# Antibody design against a carboxypeptidase regulatory-like domain-containing protein

The target is a carboxypeptidase regulatory-like domain-containing protein from Anatilimnocola aggregata: MYSRLAICVVLTWTTTIFSGCGNGVAQPEFATLHPVSGKLVRAGAPVAGGSLRFVPLSDQPEFNFNSIVEEDGSFRLTTVRTTDTRGERRPGAPAGEYSVIYYPVVVDQTVSNSEPVTLPQTVTIEANDNQIKLELPVDKPT

The starting antibody Fv, with its heavy chain (HC) and light chain (LC) each numbered sequentially, is: VH: EVQLQESGPSLVKPSQTLSLTCSVTGDSVTSYRWSWIRKFPGNKLEYMGYINLFDVTYYHPSLKSRISITRDTSKNQHYLQLSSVTTEDTATYYCANQGFHYWGEGTLVTVSA VL: DIVLTQSPATLSVTPGDSVSLSCRASQSVNSNLHWYQQKSHESPRLLIKYASQRLSGIPSRFSGSGSGTDFTLSINSVETEDFGMYFCQQFKVLPPTFGGGTKLEIK

None of these binders has been made or tested; all structures and binding effects are predictions.

## Step 1: HC Q98N

Is HC Q98N likely to harm binding? Yes, it is predicted to be harmful. HC Gln98, in CDR-H3, packs against target Ser112. Asparagine keeps the amide but is one carbon shorter, so it may not reach as well. The variant has no dependable pose to confirm this, and the starting design remains the current lead.

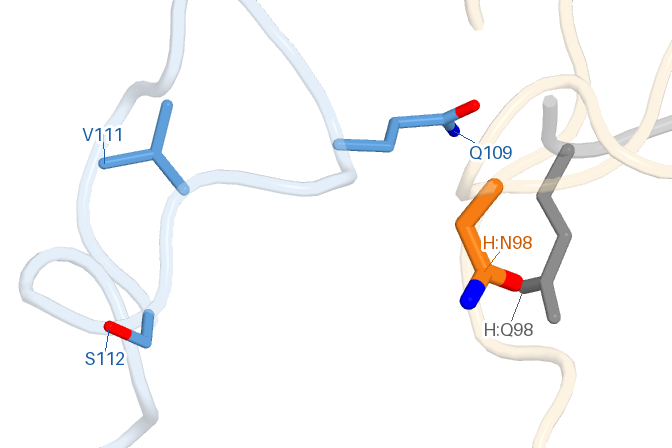
HC Q98N near target Gln109, Val111 and Ser112, with the old side chain gray, the new one orange and target residues blue. In every panel, a dashed line is a polar contact in that particular model; some don't hold up in repeat predictions, and the text doesn't count them.

## Step 2: LC F91L

Would LC F91L help or hurt the interaction? It is predicted to hurt badly. LC Phe91, in CDR-L3, rests against target Val107 and Asp108. Leucine is still hydrophobic but differently shaped, and its placement is uncertain, so the contacts do not explain the drop. Phe91 stays.

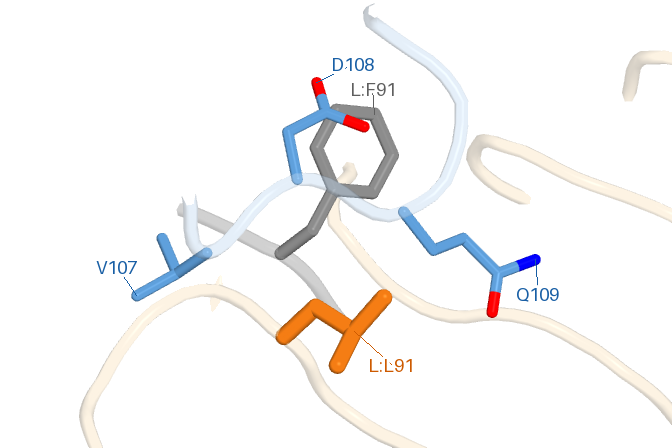
LC F91L beside target Val107, Asp108 and Gln109.

## Step 3: HC G99D

How does HC G99D compare with the current lead in affinity? It is expected to fall far short and is dropped. HC Gly99, in CDR-H3, forms a backbone-to-backbone hydrogen bond with target Gln109. Such a close approach may leave no room for a side chain, though the aspartate variant cannot be positioned reliably.

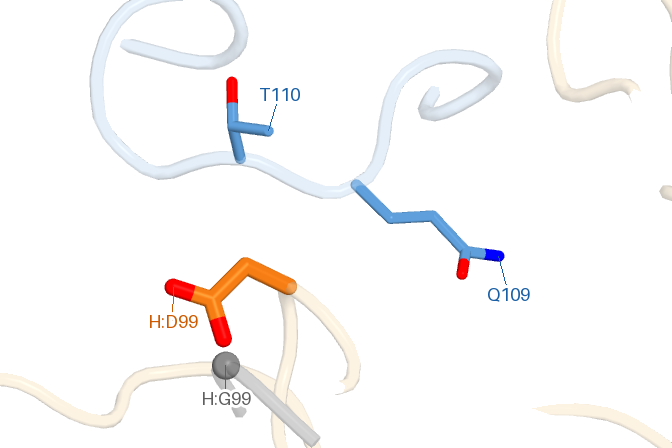
HC G99D beside target Gln109 and Thr110.

## Step 4: HC L53F + G99Y

How does HC L53F + G99Y affect the thermodynamic favourability of binding? The predicted favourability drops sharply, and neither replacement is kept. HC Leu53, in CDR-H2, only grazes target Asn64, while HC Gly99 again gives way to a larger residue. Crowding around target Gln109 would fit both this result and the aspartate one, but the binding mode is unresolved and HC Phe53 may share the blame.

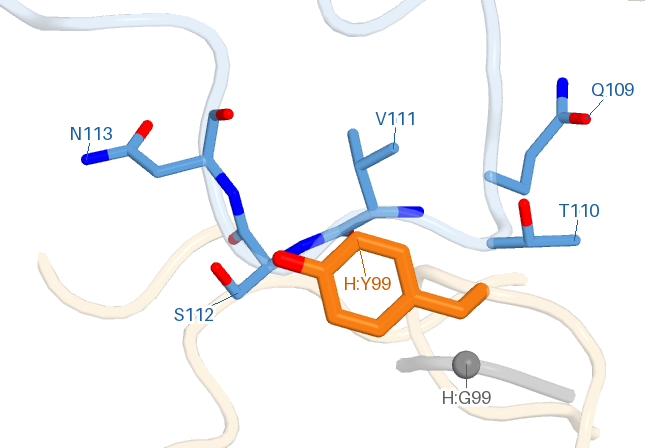
HC G99Y, laid onto the earlier design's pose, beside target Gln109 through Asn113.

## Step 5: HC V56E

Is HC V56E likely to be harmful? Yes, severely so in the prediction. HC Val56, in CDR-H2, packs against Ser51 and Asn66 on the target's strands. Both are polar, but a charged glutamate pressed against them would probably lose water without adequate compensation. No trustworthy pose emerges, and the current lead stands.

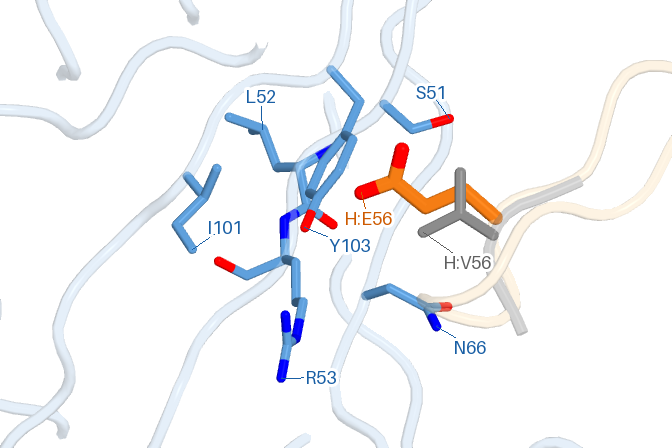
HC V56E, laid onto the earlier design's pose, near target Ser51, Arg53, Asn66 and Tyr103.

## Step 6: HC D55N

Would HC D55N help or hurt? It is expected to hurt, so Asp55 stays. This CDR-H2 residue hydrogen-bonds to target Asn64, bonds through its backbone to Asn66 and Arg89, and packs against Val80. Asparagine is similar in size but neutral, and swaps an acceptor for a donor. That may unsettle the network, although the new contacts cannot be established.

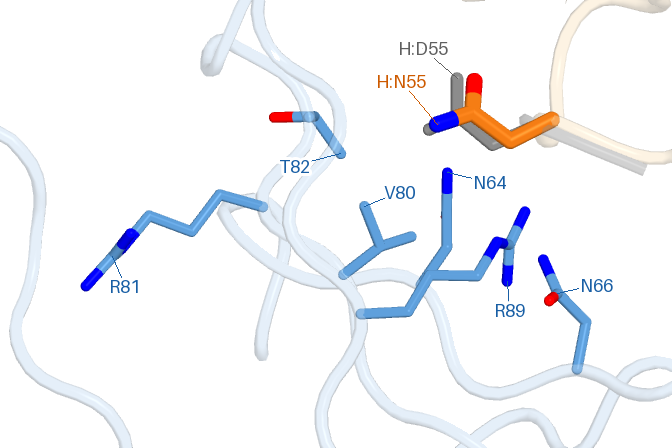
HC D55N among target Asn64, Asn66, Val80 and Arg89.

## Step 7: HC V56I

How does the affinity of HC V56I compare with that of the current lead? It is predicted to be far higher, and the variant takes over. HC Ile56 packs against target Ser51 and Asn66, as valine does, and its extra carbon plausibly fills the space better without introducing glutamate's charge.

The interface also shifts elsewhere. HC framework residues Thr70 and Arg71 gain hydrogen bonds to the backbone of target Asp84, while HC Arg33 and Tyr50 lose contact with target Val106.

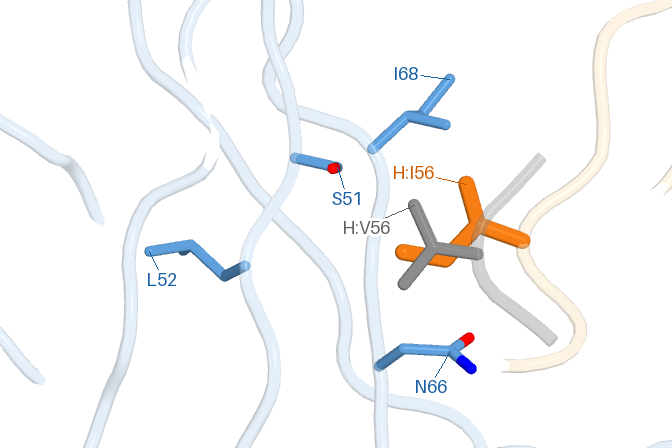
HC V56I beside target Ser51, Leu52, Asn66 and Ile68.

## Step 8: HC Q98N

With HC Ile56 in place, what does HC Q98N do to the favourability of binding? The computed favourability goes down. In the current lead, HC Gln98 packs against target Thr110 and Val111, whereas asparagine only brushes the loop from Gln109 to Ser112. The same outcome in both backgrounds suggests that glutamine's reach matters, and it is retained.

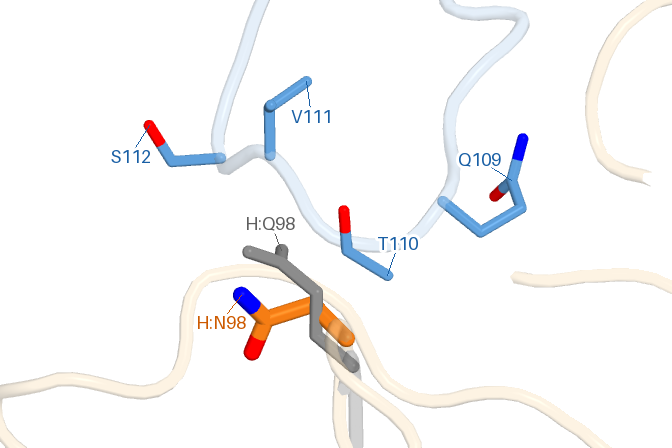
HC Q98N along target Gln109, Thr110, Val111 and Ser112.

## Step 9: LC L94T

Is LC L94T likely to harm binding? No, it is likely beneficial, and it joins the current lead. LC Leu94, in CDR-L3, now makes only glancing contact with target Gln109. Threonine packs against target Val105 and Val107, as leucine does in the starting design.

HC Arg33 and Tyr50 also recover their contacts with target Val106, although HC Thr73 loses a hydrogen bond to the backbone of target Thr82. The benefit may come from reseating the target's valine-rich loop as a whole.

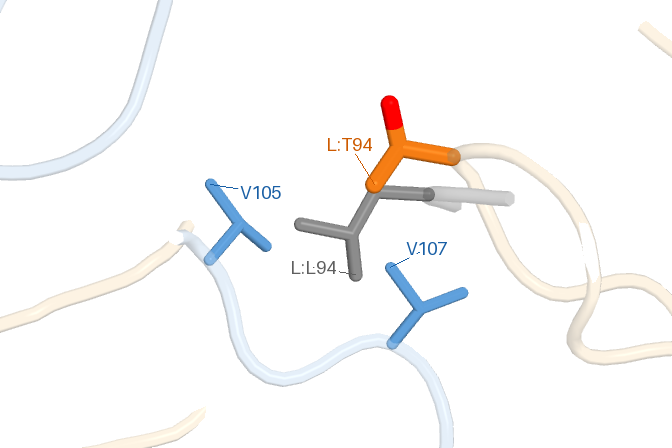
LC L94T beside target Val105 and Val107, with the old binder laid onto the new pose.

## Step 10: LC F91H + T94F

Would LC F91H + T94F help or hurt? Neither, really: predicted binding is about the same, so the current lead is unchanged. LC His91 still packs against target Asp108 but loses Val107, while LC Phe94 covers the same target valines as threonine. HC Tyr58 gains packing and a hydrogen bond with the backbone of target Gly50. Both replacements may be tolerated, or their effects may cancel.

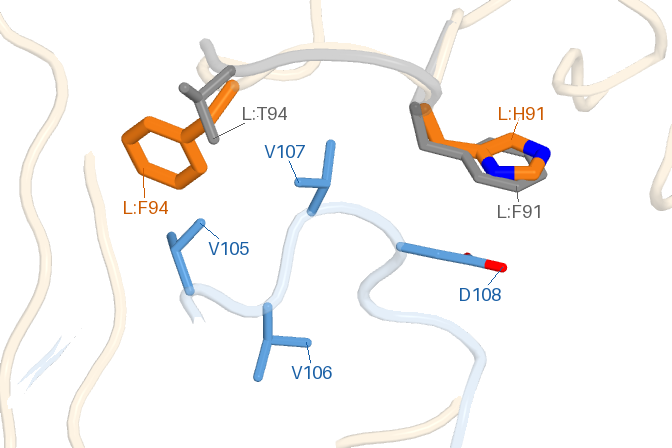
LC F91H + T94F beside target Val105, Val106, Val107 and Asp108.

## Step 11: HC Y50L + Y58I

How does HC Y50L + Y58I measure up to the current lead? Its predicted affinity falls far short, and both CDR-H2 tyrosines stay. HC Tyr50 packs against target Val106 and hydrogen-bonds to its backbone, while HC Tyr58 lies against target Val105. Neither replacement keeps a lasting contact.

New contacts from HC Tyr32 and Gln98 do not make up for this and other losses, including the hydrogen bond from LC His34 to target Thr110. Hydrophobicity alone seems insufficient without tyrosine's reach or hydroxyl, though the two positions' shares are unknown.

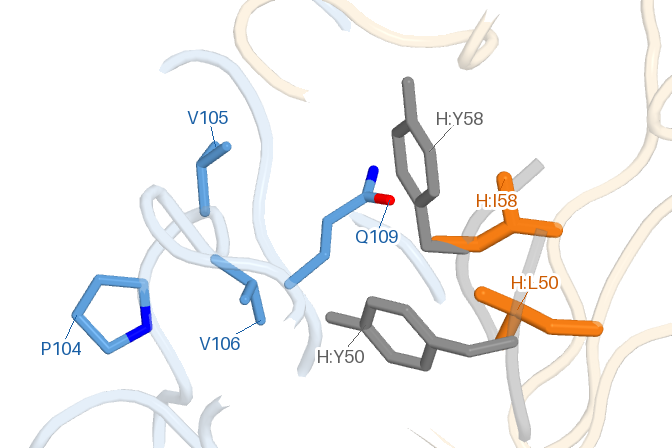
HC Y50L + Y58I near target Pro104, Val105, Val106 and Gln109.

## Step 12: HC F54L + LC Y50I

How is the favourability of binding affected by HC F54L + LC Y50I? It falls steeply in the prediction, and the pair is discarded. HC Phe54, in CDR-H2, packs against target Arg53 and Tyr103, with its backbone bonded to Asn66. LC Tyr50, in CDR-L2, hydrogen-bonds to target Asp108. Leucine lacks the ring and isoleucine the hydroxyl, so either could be responsible. The complex is too uncertain to read.

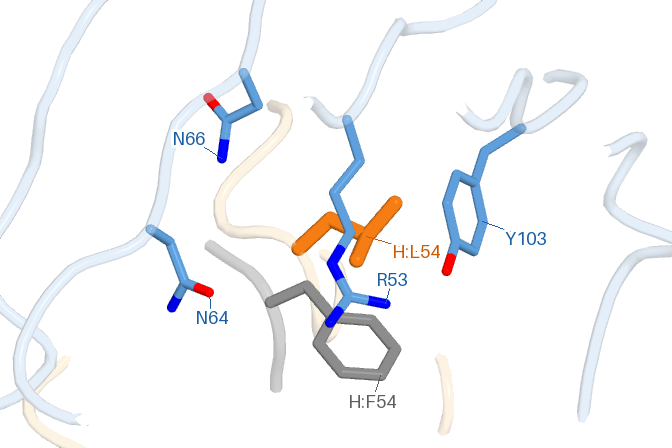
HC F54L, laid onto the earlier design's pose, near target Arg53, Asn64, Asn66 and Tyr103.

## Step 13: HC F54V

Is HC F54V likely to be harmful on its own? Yes, the predicted damage is large, so Phe54 stays. An aromatic face suits both the flat, charged end of target Arg53 and the ring of Tyr103. Valine is probably too small to serve either, though no convincing pose is available to show it.

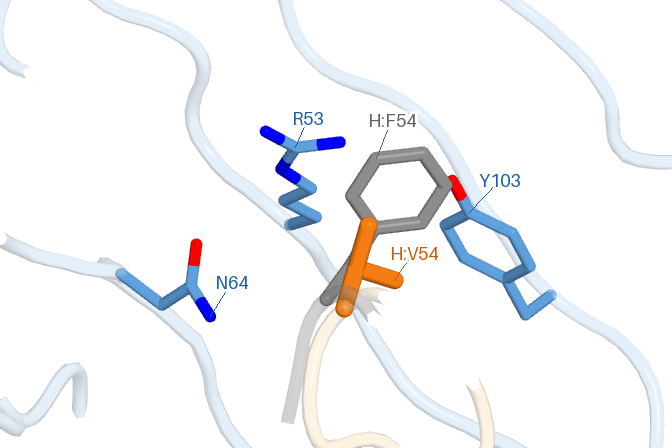
HC F54V beside target Arg53, Asn64 and Tyr103.

## Step 14: HC T57V + LC F91V

Would HC T57V + LC F91V help or hurt? It is predicted to help, and the variant becomes the current lead. HC Thr57, in CDR-H2, scarcely meets target Ser51, Ile68 and Arg89. Valine swaps its hydroxyl for a methyl and packs against Ile68, a natural hydrophobic partner.

LC Val91 keeps target Asp108 but gives up Val107. Meanwhile HC Ser35 gains a hydrogen bond to target Gln109, LC Lys49 gains one to the backbone of target Thr110, and LC His34 packs against target Asp108. Neither replacement can be credited alone, and why LC position 91 accepts valine here but not leucine earlier is unclear.

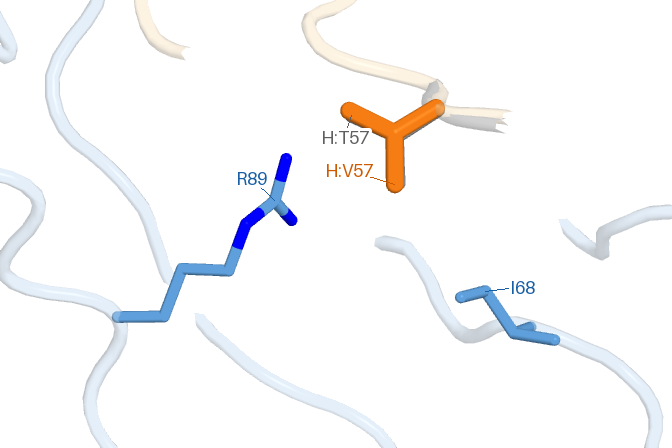
HC T57V beside target Ile68 and Arg89.

## Step 15: HC F54I + D55G

How does HC F54I + D55G compare with the current lead? It is expected to bind far more weakly and is not kept. Isoleucine removes the ring facing target Arg53 and Tyr103, while glycine removes the side chain bonded to target Asn64 and may loosen CDR-H2. The pose is undetermined, but the result agrees with earlier losses at each position.

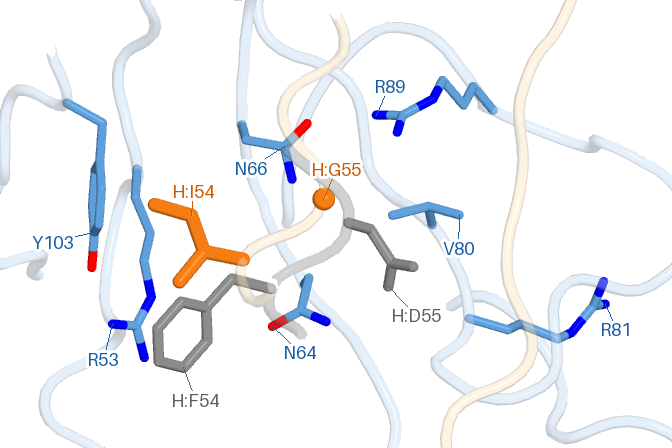
HC F54I + D55G, laid onto the earlier design's pose, near target Arg53, Asn64, Val80, Arg89 and Tyr103.

## The final design

The best design carries HC V56I + T57V and LC F91V + L94T. Its interface is confidently modelled, and it is predicted to bind far better than the start.

Its sequence is: VH: EVQLQESGPSLVKPSQTLSLTCSVTGDSVTSYRWSWIRKFPGNKLEYMGYINLFDIVYYHPSLKSRISITRDTSKNQHYLQLSSVTTEDTATYYCANQGFHYWGEGTLVTVSA VL: DIVLTQSPATLSVTPGDSVSLSCRASQSVNSNLHWYQQKSHESPRLLIKYASQRLSGIPSRFSGSGSGTDFTLSINSVETEDFGMYFCQQVKVTPPTFGGGTKLEIK

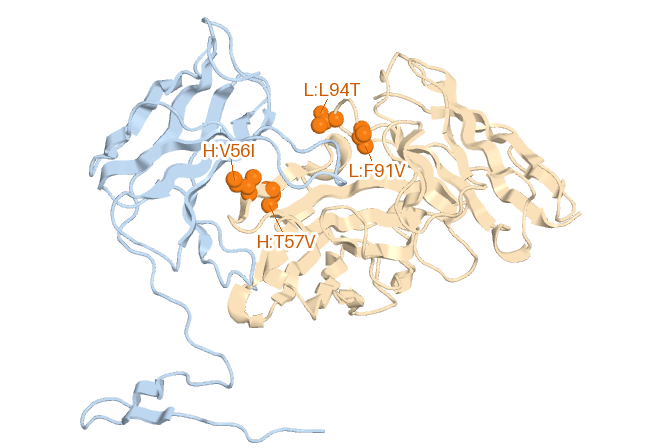
The final complex, with the target pale blue, the binder pale orange and side chains that differ from the start as orange spheres.

## What this target wants from a binder

Against the target's strands, the predictions favor an aromatic HC Phe54 at Arg53 and Tyr103, an acidic HC Asp55 at Asn64, and a hydrophobic HC Ile56 over Ser51 and Asn66. HC Val57 against Ile68 is favored together with LC Val91.

Along the target loop from Val105 to Ser112, they favor HC Tyr50 and Tyr58, the reach of HC Gln98, and glycine at HC position 99. LC Thr94 suits the target's valines, although phenylalanine there appears tolerable alongside LC His91.

Other modelled contacts are never varied alone. HC Arg33, Ser35 and Tyr47 hydrogen-bond to target Gln109, while LC His34, Lys49 and Tyr50 engage target Asp108 or Thr110. The HC framework also contributes, pairing Lys64 with target Glu70 and binding the target loop from Thr82 to Gly87.

The predictions argue against small aliphatic residues at HC 54, neutralizing HC 55, glutamate at HC 56, shortening HC 98, adding bulk at HC 99, leucine at LC 91, and making both HC Tyr50 and Tyr58 aliphatic.